User: The target is a TNase-like domain-containing protein from Terasakiella.

Target sequence: MLLAEKAEARDVLPGPIRAEVLQVIDGDTLDVRAQIWLGQYIQTRVRLSQIDTPELRGRCAAEMDRAQQAKNALTDIVKSRKIWLKNIHYGKYAGRVLAQLETDQGVDPVAFLIEKGLARPYDGKKRRSWCP

Starting minibinder: SEQLMSPEDQKLFEEMKKKFKEWLKKNGLDGVKDGEKLYKLFKQFLKEKGITLDEAIMIAFLLIIDQIVQ

Folding the sequences together gives this model.
């Protein structure tokens, strides 16, 4: 039977769906074109769910440097431009599409960025400062 | 390469897009631009009409919902 959380679970669509990266905006945001059917695409901006990355226009040099590193790292991970989007939903935080990303090689950029100190787990609450 | 939706799903997608835009206008909501609000309204529209759509069609709507009214 339905649980109280089913409304939230029904708001998350598992996918996966095929997409091509058009542009990396920053360490957690990309413009993509998702393939709906042969020869037809939907262009949208996707934020990687459940992480926070430093801002390119951050409050200090350390934050801005790490933001550029995060952007560069994501760009390298997705340089083939071919990806899968999974667990697709709208989030209140950004008012945009949230998803998990996986490359054709099975690479999840979120784990790599966190390991390198270029992203932090994020649940939509208060951001921790990226500045000393 | 392969289509995510069948030709029947493509037809249903276009029909639902048309009906949703009409529903927005009827309810004075055709000026809403925010994608999150539009997606919530789309789910409200489906519930009001007693419609259930397959996941592939729902993903398509989620991805383009902020573009439907432009």

Reply: All structures and binding effects here are computed from models of the interface, not measured.

User: Binder Glu55 rests against target Leu13 and hydrogen-bonds to the backbone of target Gly15. What happens to binding with E55F?

Reply: Predicted binding gets much weaker, with no reliable bound arrangement. The phenylalanine side chain cannot make that hydrogen bond, which may explain the loss. The starting design remains the baseline.

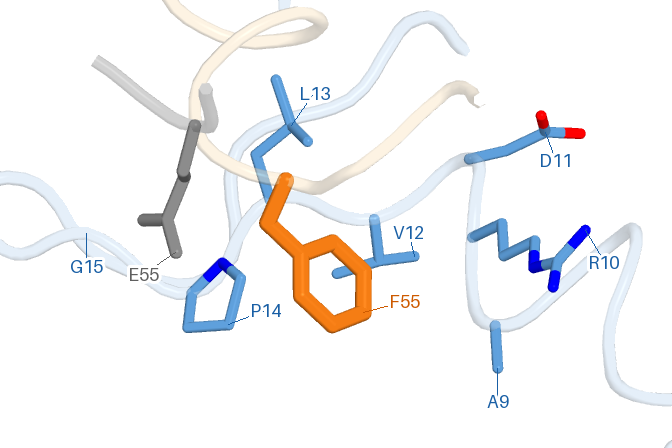
E55F is overlaid on the earlier pose near target Leu13, Pro14 and Gly15, with the old side chain gray, the new one orange and target residues blue. In every panel, a dashed line is a polar contact in that particular model; the text follows the consensus of the predictions, so the two can differ.

User: Binder Phe13 touches target Trp37, while Glu55 meets target Leu13 and Gly15. Is F13I/E55I a stronger binder than the baseline, or a weaker one?

Reply: A much weaker one in the prediction, and its placement is uncertain. Losing either the aromatic ring or the hydrogen-bonding group could be responsible.

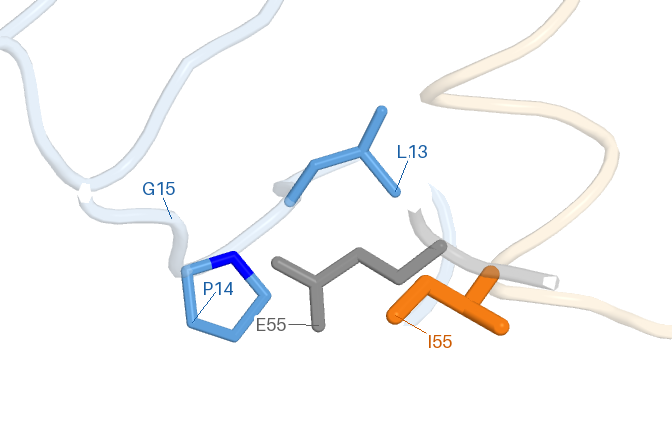
E55I is overlaid on the earlier pose beside target Leu13, Pro14 and Gly15.

User: Is E55M, at that same contact with target Leu13 and Gly15, a neutral replacement?

Reply: No, it is predicted to be detrimental, and no dependable complex emerges. Methionine is flexible like glutamate, so the missing carboxylate is the likely problem, as with the other nonpolar replacements here.

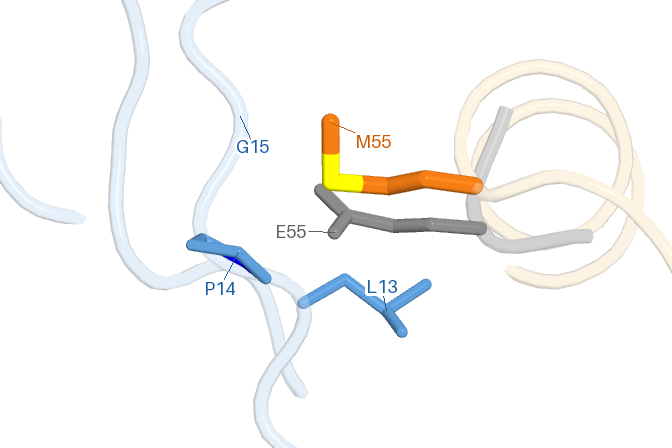
E55M is shown with target Leu13, Pro14 and Gly15.

User: Tyr39, in the binder's second helix, lies against target Tyr90. Would you keep Y39I or drop it?

Reply: Drop it; modelled binding suffers badly, and the mutant has no clear docking position. A shorter, branched side chain probably cannot replace the contact between the two rings.

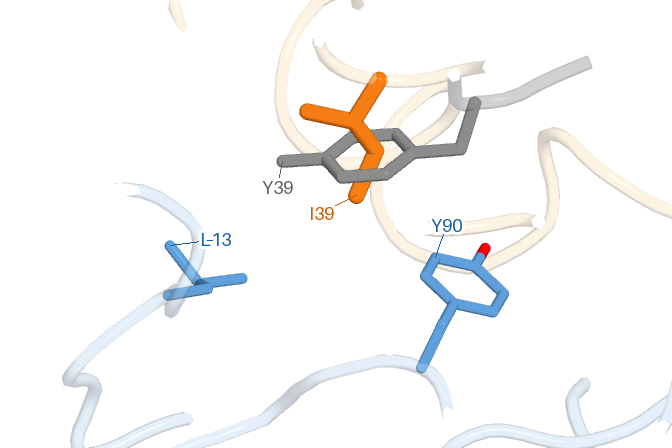
Y39I appears beside target Leu13 and Tyr90.

User: Near the binder's N-terminus, Gln3 grazes target Ile36 and Leu4 contacts target Gln35. Does Q3E/L4S make the binder less sticky?

Reply: No, it is predicted to be about equally sticky, so the baseline stays. Glu3 brushes target Gln35, Ser4 meets target Leu38, and binder Gln67 loses its hydrogen bond to target Gln43. This loop seems able to rearrange at little cost.

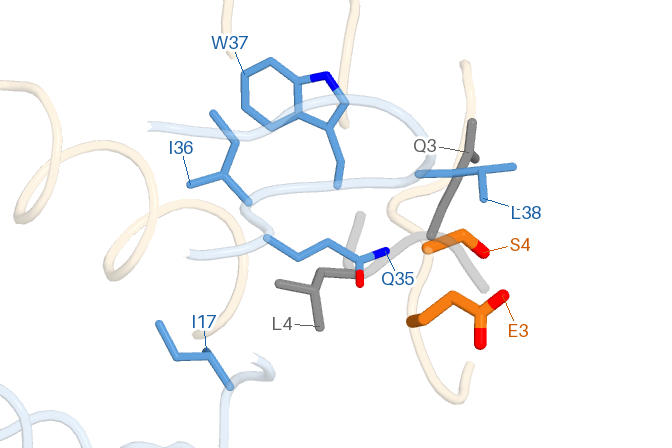
Q3E/L4S is shown near target Gln35, Ile36 and Leu38.

User: Binder Tyr39 contacts target Tyr90, and Gln67 hydrogen-bonds to the backbone of target Gln43. With Y39V/Q67H, would the complex be more or less stable?

Reply: Far less stable, according to the prediction, with no trustworthy geometry. That fits a need for a ring at binder position 39, although Q67H may contribute.

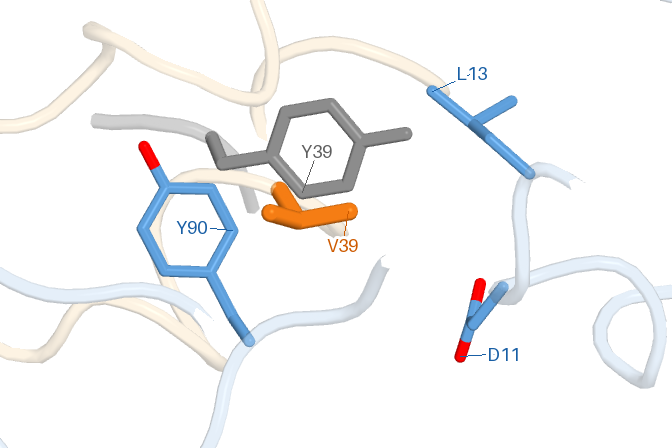
Y39V is drawn with target Asp11, Leu13 and Tyr90.

User: Binder Gln10 touches target Trp37, and Tyr39 touches target Tyr90. What happens if we go with Q10F/Y39W?

Reply: Predicted binding improves, and this mutant becomes the baseline. Phe10 contacts target Trp37 and Gln40, while Trp39 stays against target Tyr90. Binder Leu63 gains packing and a backbone hydrogen bond with target Thr44, though binder Met58 and Leu62 lose target Leu13 and Tyr90, respectively. Added aromatic surface plausibly helps, but neither replacement can take the credit alone.

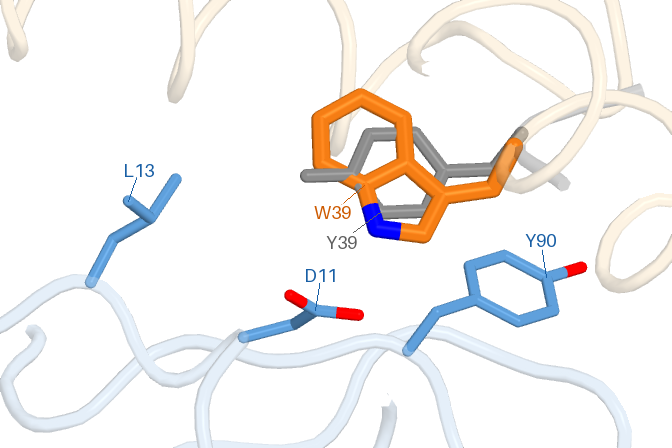
Y39W is shown among target Asp11, Leu13 and Tyr90.

User: Ala60, in the binder's third helix, sits against target Trp37. Does A60W give a stronger binder or a weaker one?

Reply: A weaker one, as modelled. Trp60 reaches target Ile17, Ala34, Ile36 and Ile42, but other contacts shift, and binder Met5 leaves target Trp37. The bulky ring may disturb an already close fit.

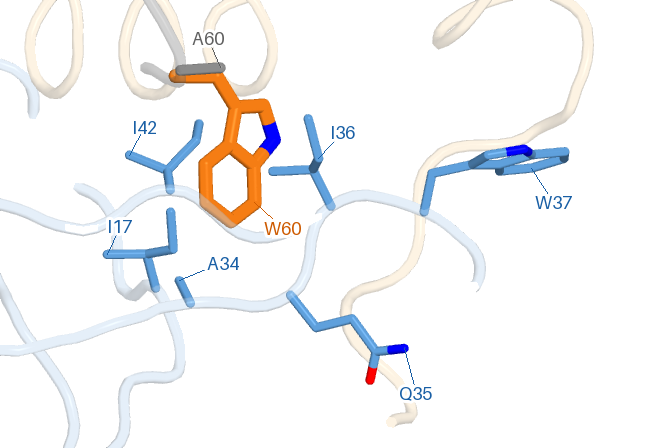
A60W appears with target Ile17, Ala34, Ile36, Trp37 and Ile42.

User: Binder Trp39 leans on target Tyr90. Is W39R neutral for binding?

Reply: No, it is predicted to be very detrimental, leaving the binding mode unresolved. Arginine is long but charged, suggesting that this position needs an aromatic face as well as reach.

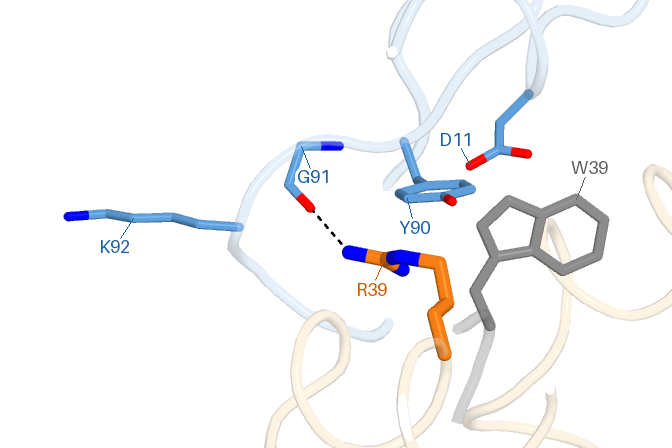
W39R is drawn near target Asp11, Tyr90 and Lys92.

User: Binder Phe10 and Phe13 both contact target Trp37, and Phe10 also meets target Gln40. Would you keep F10T/F13E?

Reply: Drop it; computed binding suffers greatly, and no convincing complex forms. Two polar replacements probably strip away the hydrophobic cover for target Trp37.

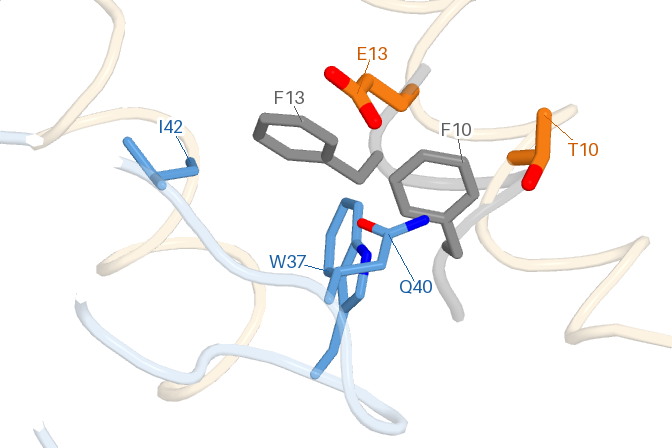
F10T/F13E is shown with target Trp37, Gln40 and Ile42.

User: Binder Glu36 touches target Tyr90 and Lys92, near the like-charged target Glu8. Binder Ile59 nestles among target Leu13, Ile17 and Ile88. Is E36F/I59M less sticky?

Reply: Yes, much less sticky in the prediction. Both new side chains keep those packing partners, but binder Glu55 loses its hydrogen bond to target Gly15, and binder Leu63 loses target Ile42 and Val97. Either replacement might unsettle the third helix.

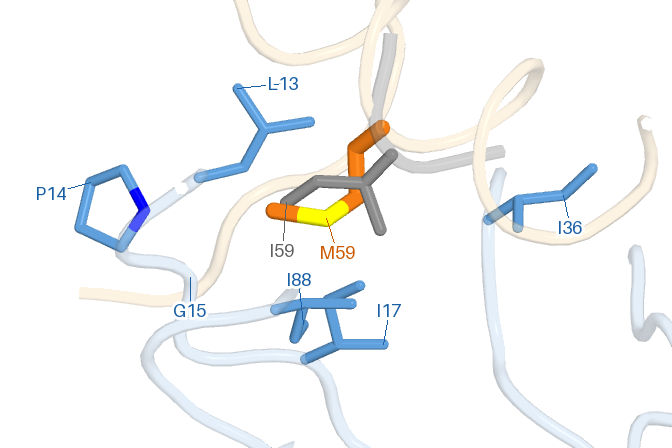
I59M appears among target Leu13, Ile17 and Ile88.

User: Binder Glu2 skims target Arg18 and Gln35, while Leu62 fits against target Leu13, Ile88, His89 and Val97. Would E2S/L62Q make the complex more or less stable?

Reply: It is expected to be far less stable. Ser2 touches target Trp84 and hydrogen-bonds to the target backbone at Arg18. Gln62 bonds to that backbone at Asp11 but loses target His89 and Val97. The new polar contacts probably cannot make up for lost hydrophobic packing, though the two effects are not separated.

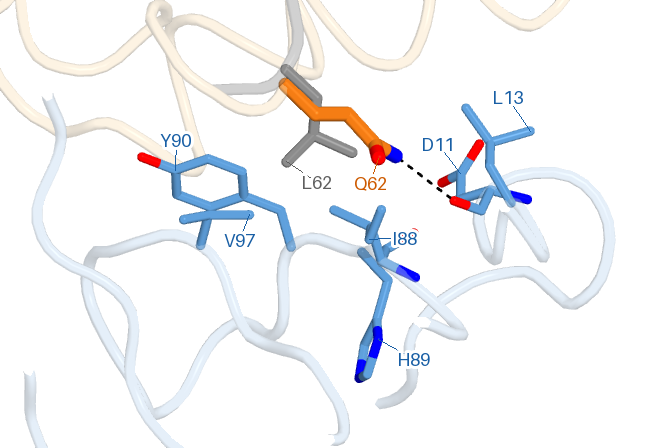
L62Q is drawn with target Asp11, Leu13, Ile88, His89 and Val97.

User: Next to binder Leu62 and its patch, Leu63 contacts target Ile42, Thr44 and Val97. What happens with L62F/L63G?

Reply: Modelled binding gets much weaker, and the binder cannot be placed reliably. Phenylalanine may crowd the patch, while glycine removes packing and may loosen the helix.

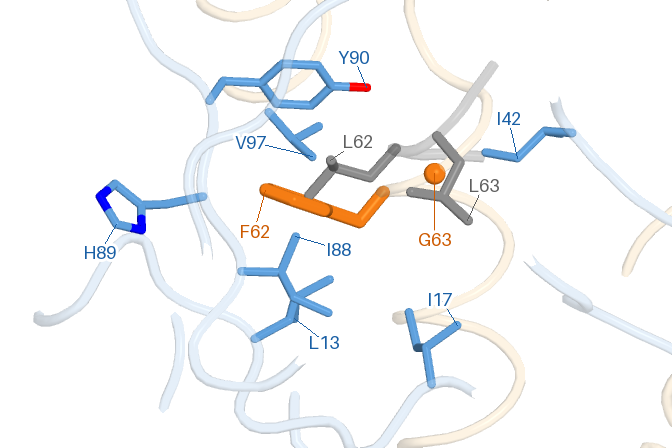
L62F/L63G is shown near target Leu13, Ile42, Ile88 and Val97.

User: L62G alone removes the side chain touching target Leu13, Ile88, His89 and Val97. Is that binder stronger or weaker?

Reply: Far weaker by prediction, again without a credible bound structure. This single replacement suggests that binder Leu62 itself matters, through packing, helix stability or both.

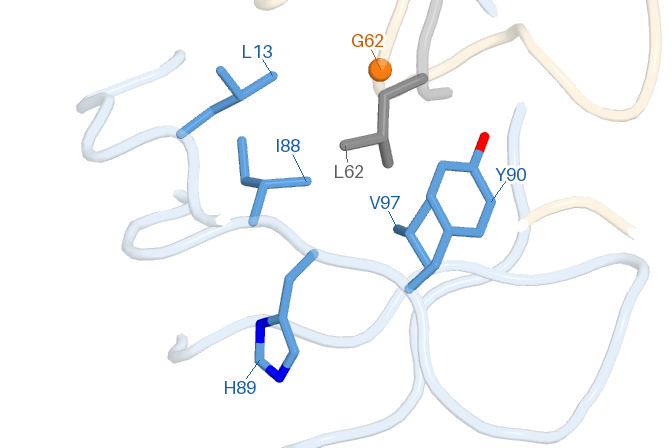
L62G appears beside target Leu13, Ile88, His89 and Val97.

User: Binder Thr52, in the loop before the third helix, has no consistent target contact. Is T52V neutral?

Reply: No, it is predicted to be beneficial, and it joins the baseline. Val52 makes no lasting contact either. Elsewhere, binder Gln3 gains contact with target Gly15 and a backbone hydrogen bond with target Pro16, binder Met58 regains target Leu13, and binder Leu63 loses packing against target Thr44. The effect seems indirect, and the contacts do not reveal its cause.

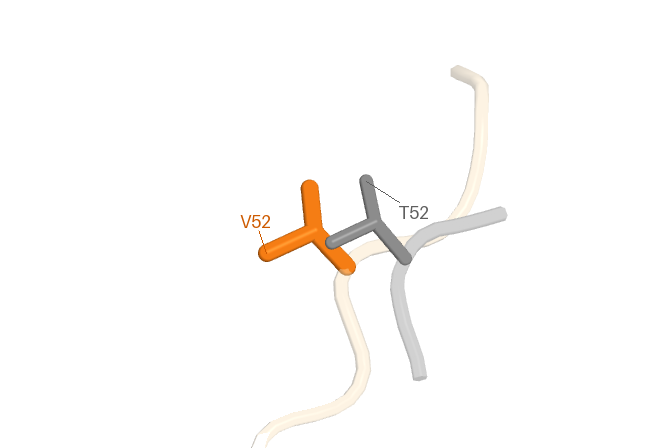
T52V is shown with no target residue close enough to draw.

User: Binder Ala56, in the third helix, also lacks a regular partner on the target. Would you keep A56R or drop it?

Reply: Keep it; predicted binding improves, making this the baseline. Arg56 reaches target Ile17, probably using the nonpolar stretch of its long side chain. Binder Met5 gains a backbone hydrogen bond with target Leu38, which may also help. Meanwhile, binder Trp39 trades target Tyr90 for Leu13, and binder Gln3 loses its recent contacts.

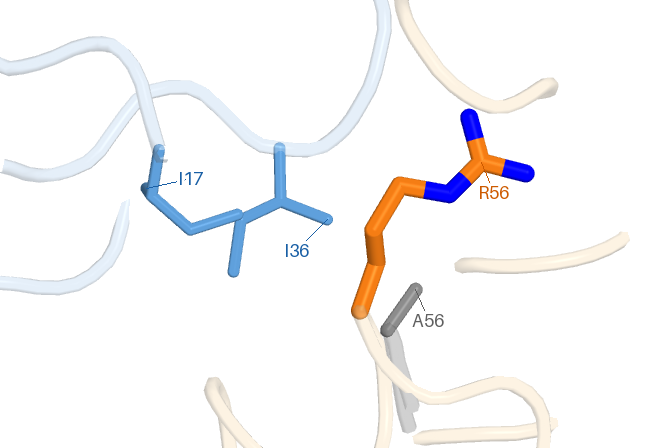
A56R is drawn with target Ile17 and Ile36.

User: Binder Glu2 now rests on target Trp84. Does E2I make the binder less sticky?

Reply: No, about equally sticky as computed, so the baseline is unchanged. Ile2 touches target Arg18 and Trp84, while binder Asp66 loses a hydrogen bond to target Tyr90. These changes may offset each other.

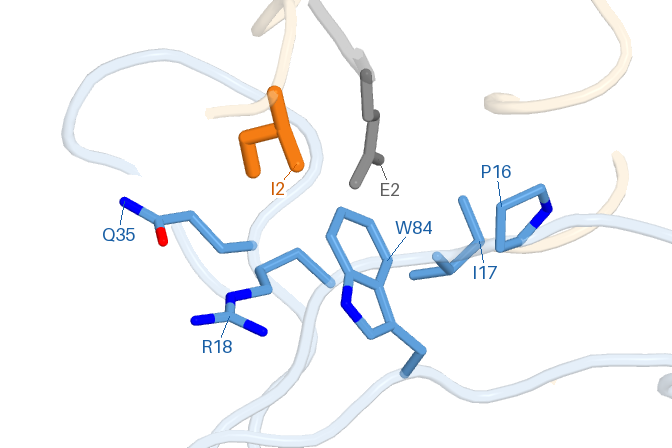
E2I appears near target Arg18 and Trp84.

User: Binder Ile59 contacts target Leu13, Ile17 and Ile88, and Ile65 meets target Tyr90. Would I59M/I65V make the complex more or less stable?

Reply: Much less stable in the model. Val65 keeps target Tyr90, but Met59 loses target Ile88. Despite gains elsewhere, binder Glu36 leaves target Tyr90 and Lys92, and binder Glu55 loses its bond to target Gly15. Both mutants containing I59M lose that bond, which casts suspicion on methionine without isolating it.

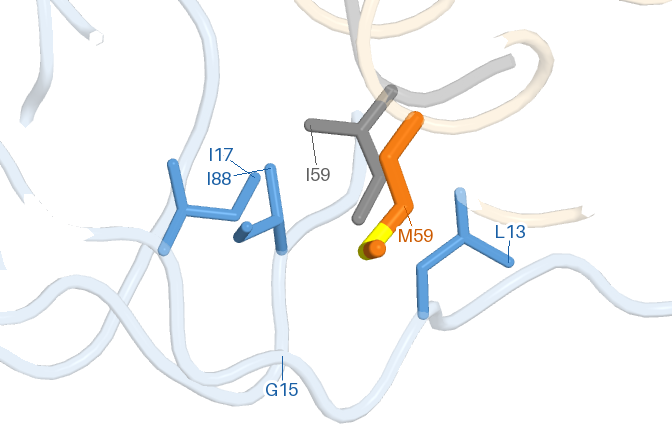
I59M is shown with target Leu13, Gly15, Ile17 and Ile88.

User: Binder Phe13 lies against target Trp37 and Ile42, and Glu36 against target Tyr90 and Lys92. What happens with F13G/E36K?

Reply: Predicted binding gets much weaker. Gly13 only grazes target Trp37, Lys36 hardly reaches target Tyr90 and Gly91, and binder Arg56 loses target Ile17. The missing ring, repulsion from target Lys92, or both could be responsible.

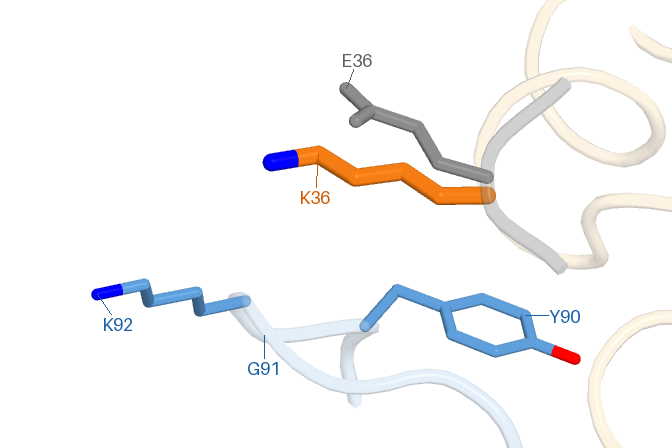
E36K is drawn beside target Tyr90, Gly91 and Lys92.

User: Which design comes out best overall?

Reply: The one carrying Q10F/Y39W/T52V/A56R. It is predicted to bind far better than the start, with a confidently modelled interface.

Final sequence: SEQLMSPEDFKLFEEMKKKFKEWLKKNGLDGVKDGEKLWKLFKQFLKEKGIVLDERIMIAFLLIIDQIVQ

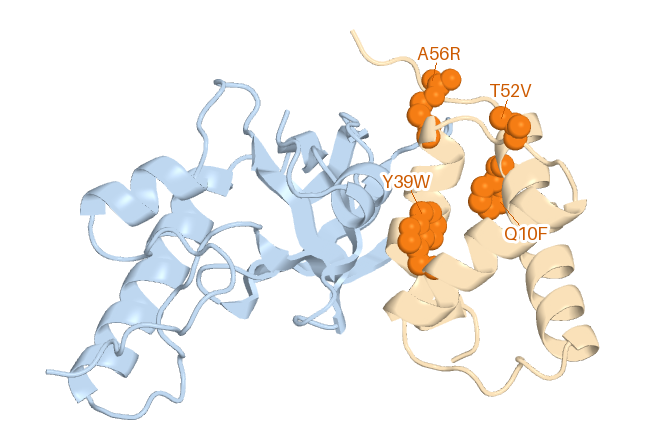
The final complex shows the target in pale blue and the binder in pale orange, with side chains that differ from the start as orange spheres.

User: What does this target want from a binder?

Reply: The predictions favor a hydrophobic third helix, with binder Ile59 and Leu62 against target Leu13 and Ile88, and binder Leu63 against target Ile42 and Thr44. Around that core, they favor phenylalanines at binder positions 10 and 13 for target Trp37, and an aromatic residue at binder position 39, near target Leu13 and Tyr90. They also favor binder Glu55 for the backbone of target Gly15, binder Arg56 for target Ile17, binder Glu36 beside target Lys92, and Val52 in the binder's loop. Support for positions 10, 13, 36, 59 and 63 comes only from paired replacements, so it is less certain.

The binder's N-terminal positions 2 to 4 appear more tolerant. Elsewhere in the binder, the predictions argue against nonpolar residues at 55, nonaromatic ones at 39, tryptophan's bulk at 60, and glycine or polar side chains in place of the main hydrophobic contacts.